# Walking a minibinder across the surface of thiopurine S-methyltransferase

The target is a bacterial thiopurine S-methyltransferase, and the binder is a small helical protein of 92 residues. Structures and changes in binding alike were computed by a structure prediction model; nothing was measured in the lab.

Target sequence: MDAQFWHDKWQRREIGFHREQINPYLPAYFPTLGLHAGQTVFLPLCGKTRDVSYFLQLGLQVVGVELSEVAVQELFADLGVQPEISDVLGMRCYQTTQLRIFVGDFFKLTAEHLGRIDAIYDRAALVALPLNMRQAYAKHLLDLSHNAPQLLITYEYDQNVVDGPPFSISRSEVQQHYGGVYAIEDLHTAEVEGGMKGKTSATESVYCLRSNE

Starting binder sequence: ESYMYKRLKRVIKEFAKEMGLTDEQFEEMMEFLEKHRDDETFGFEAIFSGDVLFNFTLKMVEKVDLTEEEQDRLYEMFLDLWDDMRDSLYNQ

Backbone model:
């Protein structure tokens, strides 16, 4: 098989074969943050998540960042909208009236790119990073958002049995990243049905992170 | 050692055993991977973009003397690694 055959196969796996539904914890717990129509939610490392449609239906402004341009193109195609494509402060941006997705490295994003952020939805972002990157990620996210409140979803399991990602992140680790600036509210903790990758038991946790001010 | 270096190293070891690679072929693959031993930027990019790991695979099959069957198997094994990471993130 030539390189083009494999490239096409890789791209199809990136865009077509991972069927996502809206995460059920999103409608269950995001209202705890108390956002109103017109406010802005930030989705770091968003991929082509279906969760974007939930926020749009609430009348929220959505901003995200995603490294894969193919994933971003598919996100807008799945939504059935035609984005305007531009360069914003050196970063490619796909934009409609209600949705802006920056294509690039999260660590190169600045607060000037984002503007005002009223909340963060952290699903499949913190848990996607190996340990040595999570501290820098959390620090950068706080800087970008000026400590905006967050809904955060994590997993805990035995990483000696199953490789991440998603990586195992304990409540103690969440406290290490965020406890200096946020109060941490445990909204939900439950066993993951079928365990982690079908191989070990796991728990899933939903946290609300709000400024201590 | 970065996370992605460790994961790719395991796949290369499995690949070499499965295909019966010579010690020379295996060492050439490991020398190529060694360039990324502590490369956190490569590791981050590879998790979040299929093109990064695809291009790594393409460069490796261009440099190492592998048969077409061996090249196809390597593409499959790295694609399966990448797919496992992505599927687990979004469909857990």
């Amino acid at each position: 098989m030539d390189a083009q055959f494999w490239h096409d196969k890789w791209q199809r796996r990136e865009i077509g074969f991972h069927r996502e539904q809206i995460n059920p914890y999103l409608p269950a717990y995001f209202p705890t943050l108390g956002l109103h129509a017109g406010q802005t939610v930030f989705l770091p490392l968003c991929g082509k998540t279906r969760d974007v449609s939930y926020f749009l239906q609430l009348g929220l402004q959505v901003v995200g960042v995603e490294l894969s341009e193919v994933a971003v193109q598919e996100l807008f195609a799945d939504l059935g909208v035609q984005p305007e494509i531009s360069d914003v402060l050196g970063m490619r941006c796909y934009q409609t009236t209600q949705l802006r997705i920056f294509v690039g490295d999260f660590f190169k994003l600045t607060a000037e790119h984002l503007g005002r952020i009223d909340a963060i939805y952290d699903r499949a972002a913190l848990v996607a990073l190996p340990l040595n990157m999570r501290q820098a990620y959390a620090k950068h996210l706080l800087d970008l958002s000026h400590n905006a409140p967050q809904l955060l979803i994590t997993y805990e399991y035995d990483q000696n049995v199953v490789d991440g990602p998603p990586f195992s992140i304990s409540r103690s680790e969440v406290q290490q990243h965020y406890g200096g600036v946020y109060a941490i509210e445990d909204l939900h903790t439950a066993e993951v049905e079928g365990g982690m990758k079908g191989k070990t038991s796991a728990t899933e946790s939903v946290y609300c992170l709000r400024s201590n001010e | 050692e970065s996370y992605m270096y460790k994961r790719l190293k395991r796949v290369i070891k499995e690949f070499a055993k499965e295909m019966g690679l010579t010690d020379e072929q295996f060492e050439e693959m490991m020398e190529f991977l060694e360039k990324h031993r502590d490369d956190e930027t490569f590791g981050f990019e590879a998790i979040f973009s299929g093109d990064v790991l695809f291009n790594f695979t393409l460069k490796m099959v261009e440099k190492v003397d592998l048969t077409e069957e061996e090249q196809d198997r390597l593409y499959e094994m790295f694609l399966d690694l990448w797919d496992d990471m992505r599927d687990s993130l979004y469909n857990q």

The site combines greasy patches with charged edges. The target's Trp6, His7 and Trp10 line one helix, with Arg13 and Glu14 further along. Leu45, Leu67, Phe107, Leu129 and Met133 form a second nonpolar area, and the loop from Asp163 to Phe167 borders a third. In the starting model, the binder's helix 1 met that loop, helix 3 covered the second area, helix 4 faced the tryptophans, and the long helix 5 ran across much of the site.

1. The first mutant put tryptophan in place of Phe44 and methionine in place of Phe48, both on helix 3 of the binder. Phe44 had packed against the target's Leu45, Phe107, Leu129 and Met133; Phe48 against its Leu45, Leu67, Ala128 and Leu129. The pair was predicted to be helpful and became the running best. Trp44 now also reached the target's Asp105, while Met48 kept Leu45 and Leu67. A larger aromatic probably suits this nonpolar area, though the two substitutions were not separated.

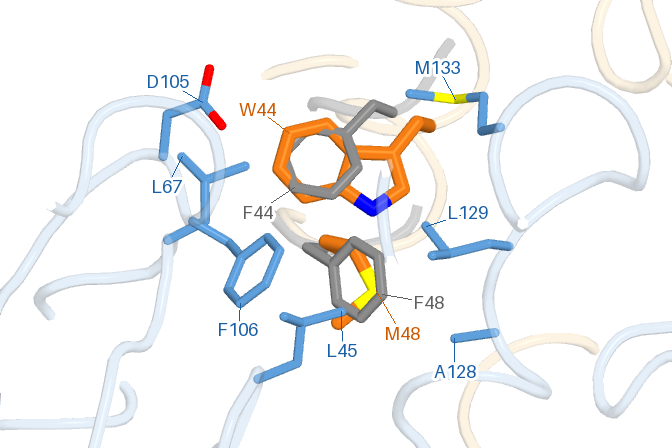
Tryptophan in place of Phe44 and methionine in place of Phe48, near the target's Leu45, Phe107, Leu129 and Met133; old side chains are gray, new ones orange and target residues blue. Dashes in these pictures mark polar contacts in a single prediction; the text follows the consensus of the predictions, so the two can differ.

2. Next came alanine in place of Gly50, at the start of helix 4, and phenylalanine in place of Tyr90, near the end of helix 5. Gly50 had made a backbone hydrogen bond to the target's Glu14; Tyr90 had packed on His18 and Ala124 and bonded through its backbone to Arg123. The mutant was predicted to be harmless, no better than the running best, which stayed as it was. Phe90 lost His18 but kept the other two contacts, perhaps because a backbone bond does not depend on the side chain's hydroxyl.

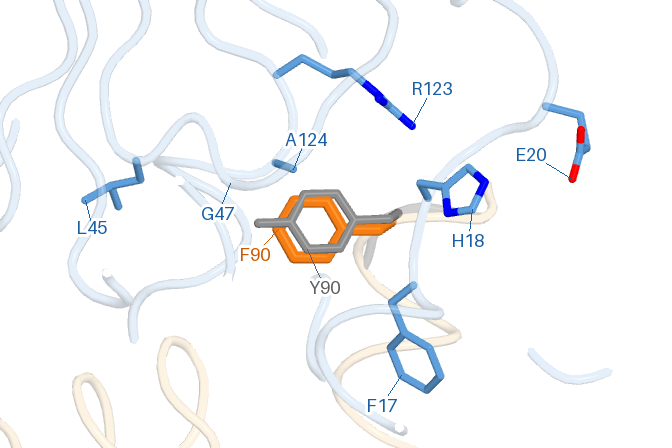
Phenylalanine in place of Tyr90, near the target's His18, Arg123 and Ala124.

3. This mutant carried methionine in place of Arg7 on helix 1, serine in place of Asp51 on helix 4, and phenylalanine in place of Tyr75 on helix 5. Arg7 had formed a salt bridge with the target's Asp163 and a hydrogen bond to the backbone of Gly164; Asp51 had bonded to His7, and Tyr75 had packed on Trp6. The mutant came out behind in the prediction and was dropped. Met7 still touched Asp163, but without a charge to pair with it, and Ser51 lost His7. Phe75 kept Trp6 and added Met1, so the loss more likely lay with the two polar positions.

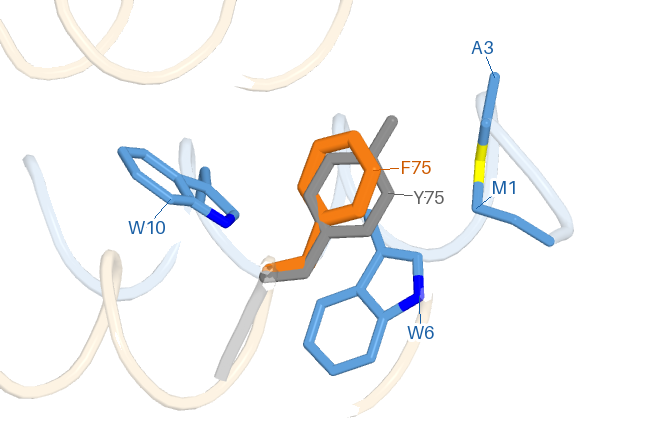
Phenylalanine in place of Tyr75, near the target's Met1, Trp6 and Trp10.

4. Aspartate in place of Glu40, on helix 3, was paired with phenylalanine in place of Tyr90. Glu40 had hydrogen-bonded to the target's Asn132 and packed on Met133; Tyr90 had the contacts described earlier. Predicted binding was essentially unchanged, so neither substitution was kept. Asp40 held on to both Asn132 and Met133, as might be expected of a shorter side chain with the same charge.

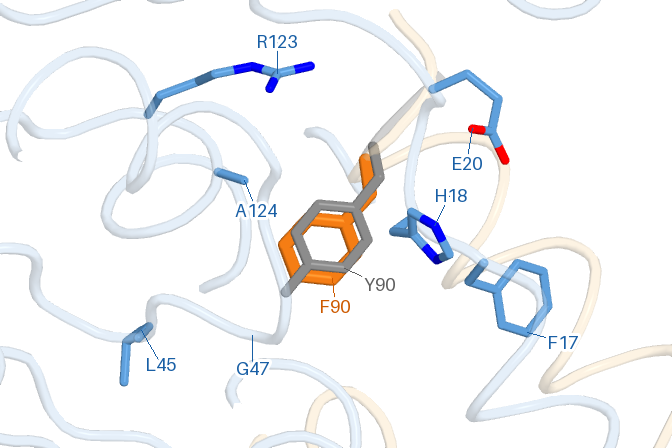
Phenylalanine in place of Tyr90, shown with the target's His18, Arg123 and Ala124.

5. Aspartate in place of Glu40 returned, this time with methionine in place of Leu53, a helix 4 residue that had packed on the target's Trp10. Predicted binding was stronger, and both substitutions were carried forward. Asp40 kept its bond to Asn132 and added packing on Pro130, while Met53 stayed on Trp10. Elsewhere, the binder's Arg86 gained a salt bridge with the target's Glu14. The contacts do not show which substitution mattered more.

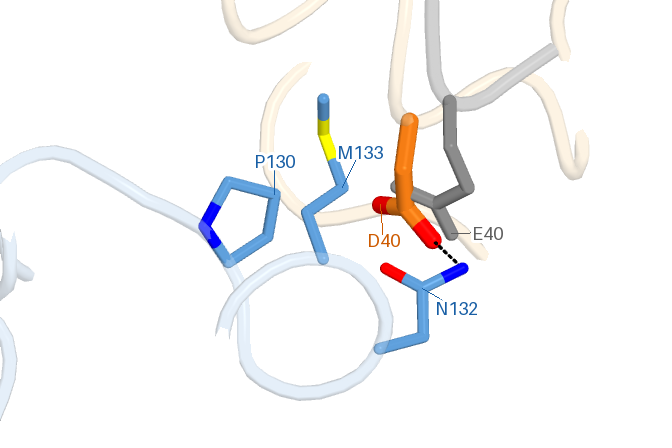
Aspartate in place of Glu40, near the target's Pro130, Asn132 and Met133.

6. Here threonine stood in place of Glu45 on helix 3, and leucine in place of Phe54 on helix 4. Glu45 had packed on the target's Leu67 while sitting close to the like-charged Asp105; Phe54 had packed on Ala3, Trp6, His7 and Trp10. The combination was predicted to be damaging, and the running best stood. Thr45 kept Leu67, but Leu54 touched only His7 and Trp10. Losing an aromatic ring among the target's aromatic residues is a plausible cause.

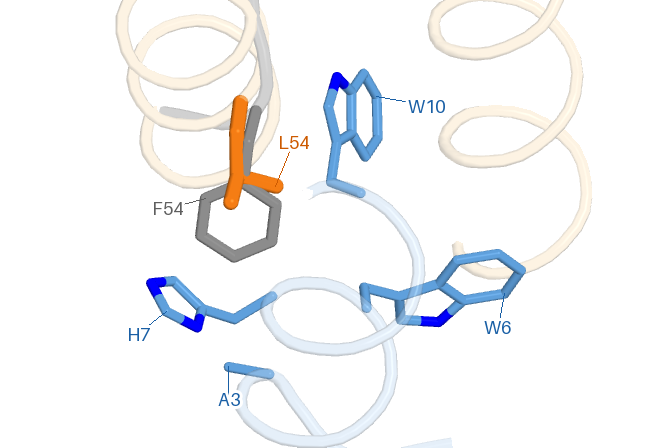
Leucine in place of Phe54, near the target's Ala3, Trp6, His7 and Trp10.

7. Phe54 was replaced again, now by arginine, together with methionine in place of Leu79 on helix 5. Leu79 had packed on the target's Lys9, Trp10 and Arg13. Predicted binding was weaker, and the mutant was set aside. Arg54 bonded to His7 and still packed on Trp10, but lost Ala3 and Trp6; Met79 kept only Arg13. A charged side chain probably fits poorly in this largely nonpolar spot.

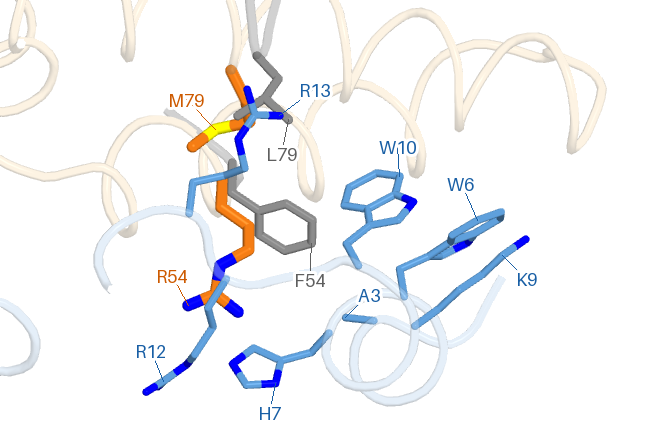
Arginine in place of Phe54 and methionine in place of Leu79, near the target's Trp6, His7, Trp10 and Arg13.

8. Aspartate in place of Tyr3, on helix 1, was joined by phenylalanine in place of Arg86, on helix 5. Tyr3 had packed on the target's Gly164, Pro165 and Phe167 and bonded to the backbone of Gly164; Arg86 had paired with Glu14 and packed on Phe17. The mutant was predicted to be harmful and went no further. Asp3 kept Phe167 but lay close to Asp163, where like charges should repel, and Phe86 could not replace the salt bridge.

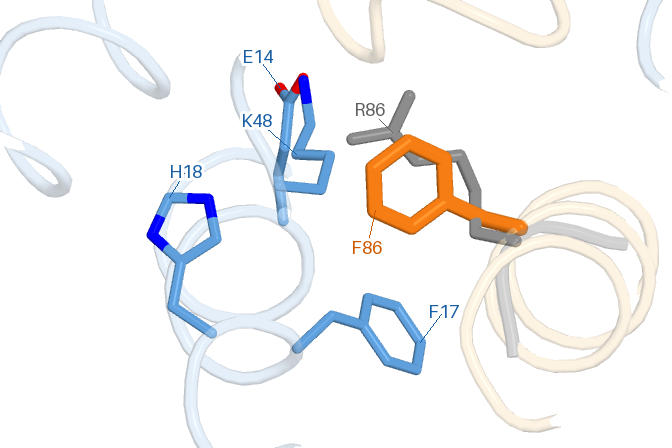
Phenylalanine in place of Arg86, near the target's Glu14, Phe17 and His18.

9. Two quiet-looking substitutions followed: isoleucine in place of Leu58 on helix 4, which had only grazed the target's Ala3, and glutamine in place of Glu68 on helix 5, which had hydrogen-bonded to the backbone of Met1. The mutant came out far behind in the prediction, leaving the running best in place. Ile58 still grazed Ala3 and Gln68 kept its bond. Some packing on Ala3 and Phe17 disappeared elsewhere, but the contacts do not account for so large a drop.

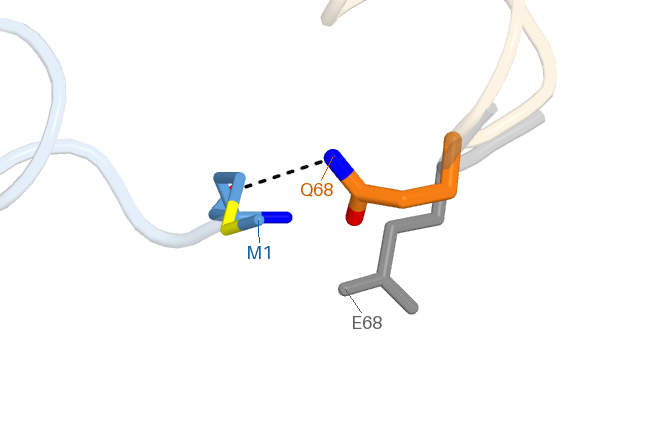
Glutamine in place of Glu68, near the target's Met1.

10. Arginine replaced the binder's Lys9, glutamine replaced Trp82, and phenylalanine once more replaced Tyr90. Lys9 had no steady contact with the target, whereas Trp82, on helix 5, had packed on Trp10, Arg13, Glu14 and Phe17. The trio was predicted to be damaging, and none of it was kept. Gln82 retained only a hydrogen bond to Trp10, and Phe90 again lost His18. The lost bulk at position 82 is the likelier reason, since the contacts at position 90 changed just as they had in earlier, neutral mutants.

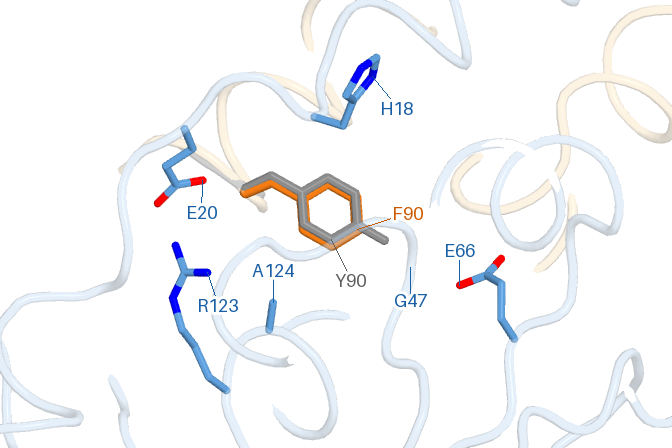
Phenylalanine in place of Tyr90, near the target's His18, Arg123 and Ala124.

11. This mutant combined phenylalanine in place of Tyr3, lysine in place of Trp44, and phenylalanine in place of Leu89. Trp44 had packed on the target's Leu45, Asp105, Phe107, Leu129 and Met133, and Leu89, on helix 5, on Ala124, Ala128 and Pro166. Predicted binding was far weaker, and the running best remained. The model could not place this binder reliably, so there are no new contacts to read. A charged lysine in a nonpolar area is one suspect among three.

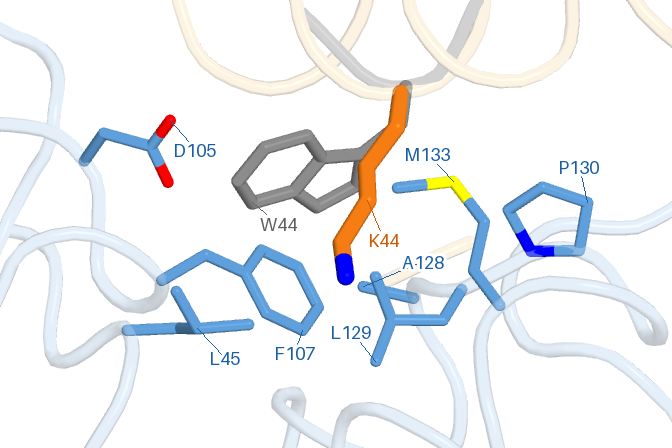
Lysine in place of Trp44, laid onto the earlier design's pose near the target's Leu45, Phe107, Leu129 and Met133.

12. Tyrosine in place of Ile47 on helix 3, aspartate in place of Phe54 and aspartate in place of Glu68 were tried together. Ile47 had packed on the target's Pro165; Phe54 and Glu68 had the roles already described. The mutant was predicted to be severely harmful, and it was discarded. Tyr47 gained Ala128 and Asp68 kept its bond to Met1, but Asp54 lost Ala3 and Trp6. Putting a charge where an aromatic ring had packed is the likeliest problem.

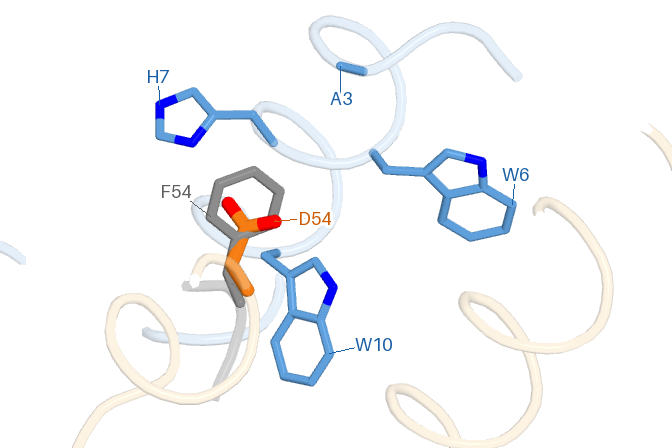
Aspartate in place of Phe54, near the target's Ala3, Trp6, His7 and Trp10.

13. Asparagine went in at two places, for Asp51 and for Leu89. Asp51 had hydrogen-bonded to the target's His7, and Leu89 had packed on Ala124, Ala128 and Pro166. The prediction was a large loss, so the running best held. Asn51 kept its bond to His7. Asn89 still packed on Ala124 and Ala128 and bonded to the backbone of Ala124, yet a polar side chain is probably a poor match for these nonpolar neighbors.

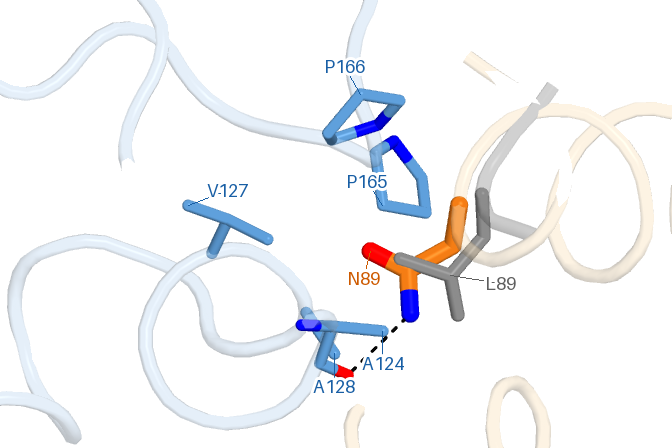
Asparagine in place of Leu89, near the target's Ala124, Ala128, Pro165 and Pro166.

14. Histidine in place of Arg10, on helix 1, was combined with aspartate in place of Glu68. Arg10 had formed a salt bridge with the target's Asp163, and Glu68 a bond to the backbone of Met1. The mutant was predicted to be tolerated, about level with the running best, and was not adopted. Neither new residue made a steady contact, so these two interactions may contribute little on their own; the contacts offer no fuller explanation.

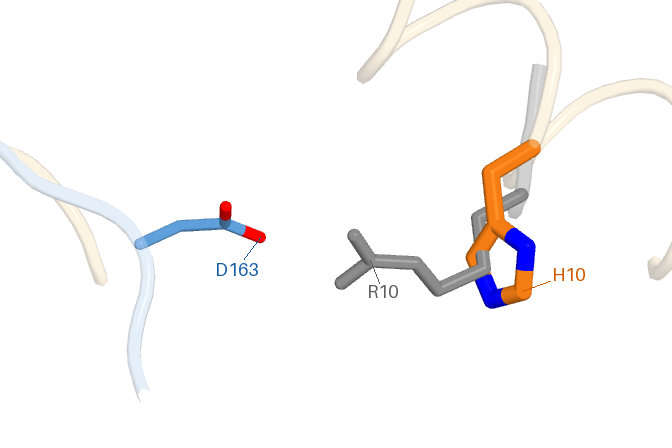
Histidine in place of Arg10, near the target's Asp163.

15. Phenylalanine in place of Tyr3 reappeared, with tyrosine in place of Thr41 on helix 3 and methionine in place of Tyr75 on helix 5. Tyr3 had packed on the target's Gly164, Pro165 and Phe167, Thr41 had only skimmed Met133, and Tyr75 had packed on Trp6. The mutant came out ahead in the prediction, and all three substitutions were carried forward. Phe3 kept its packing without the hydroxyl, Tyr41 hydrogen-bonded to Asp105, and Met75 touched both Met1 and Trp6. The new polar contact at position 41 may have helped, but the three were never separated.

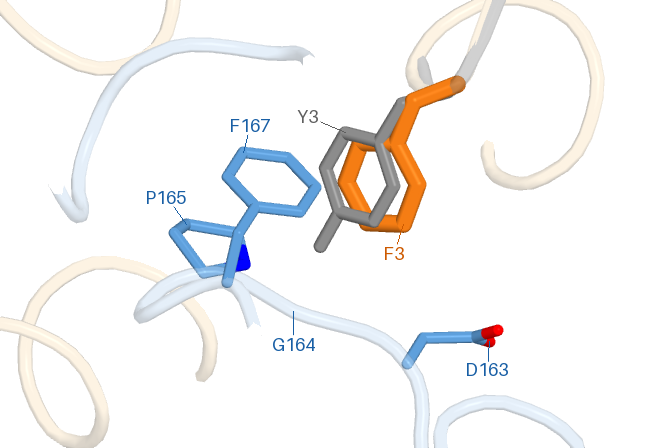
Phenylalanine in place of Tyr3, near the target's Asp163, Gly164, Pro165 and Phe167.

16. Leucine in place of Val61, on helix 4, accompanied threonine in place of Leu79. Val61 had packed on the target's Met1, and Leu79 on Lys9, Trp10 and Arg13. The pair was predicted to be harmful, and the running best was left unchanged. Leu61 had no steady contact, while Thr79 kept Trp10 and Arg13 but lost Lys9. Threonine's smaller, more polar side chain probably covers this patch less well.

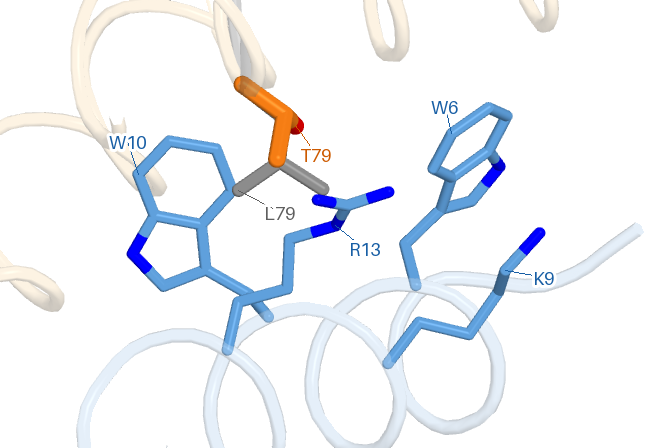
Threonine in place of Leu79, near the target's Trp6, Lys9, Trp10 and Arg13.

The best design overall was therefore the mutant with Phe3, Tyr41 and Met75, built on the earlier Asp40, Trp44, Met48 and Met53. Its predicted binding was far stronger than the starting design's.

Final binder sequence: ESFMYKRLKRVIKEFAKEMGLTDEQFEEMMEFLEKHRDDDYFGWEAIMSGDVMFNFTLKMVEKVDLTEEEQDRLMEMFLDLWDDMRDSLYNQ

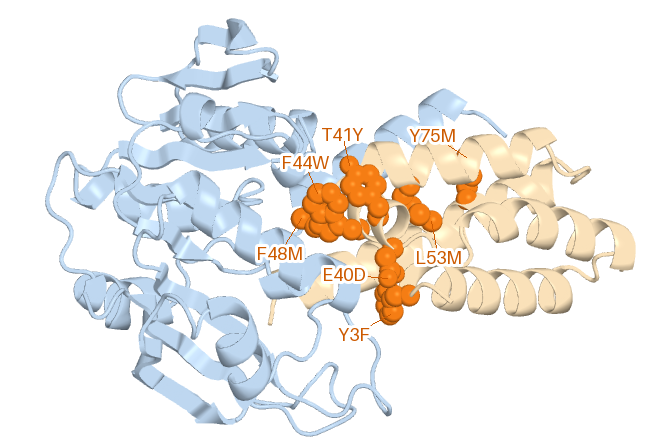
The whole final complex, with the target in pale blue, the binder in pale orange, and the side chains that differ from the start as orange spheres.

What this target wants, as far as the predictions go, is a binder with large nonpolar side chains over its greasy patches and well-placed charges at the edges. At position 54, facing the target's Trp6 and Trp10, they favored phenylalanine: leucine, arginine and aspartate all appeared in weaker mutants, though always with company. Tryptophan at 44 suited the area around Phe107 and Met133, and leucine was favored at 79 and 89. Position 3 wanted an aromatic residue beside Pro165 and Phe167; phenylalanine appeared in both a failed and a successful combination, so it is acceptable rather than proven.

Among polar positions, the predictions favored keeping Arg7 opposite the target's Asp163, Asp51 opposite His7 and Arg86 opposite Glu14, and adding Tyr41 near Asp105. Others looked more forgiving: Tyr90 could become phenylalanine, and Arg10 and Glu68 could change together to histidine and aspartate, at little predicted cost. Glutamine at 68 remains unresolved, because it was tested only alongside Ile58. The things to avoid are charges buried against nonpolar patches, acidic residues near Asp163, and small or polar replacements for the bulky side chains of helix 5. Most substitutions were tested in groups, so these are leanings to test one at a time, not settled rules.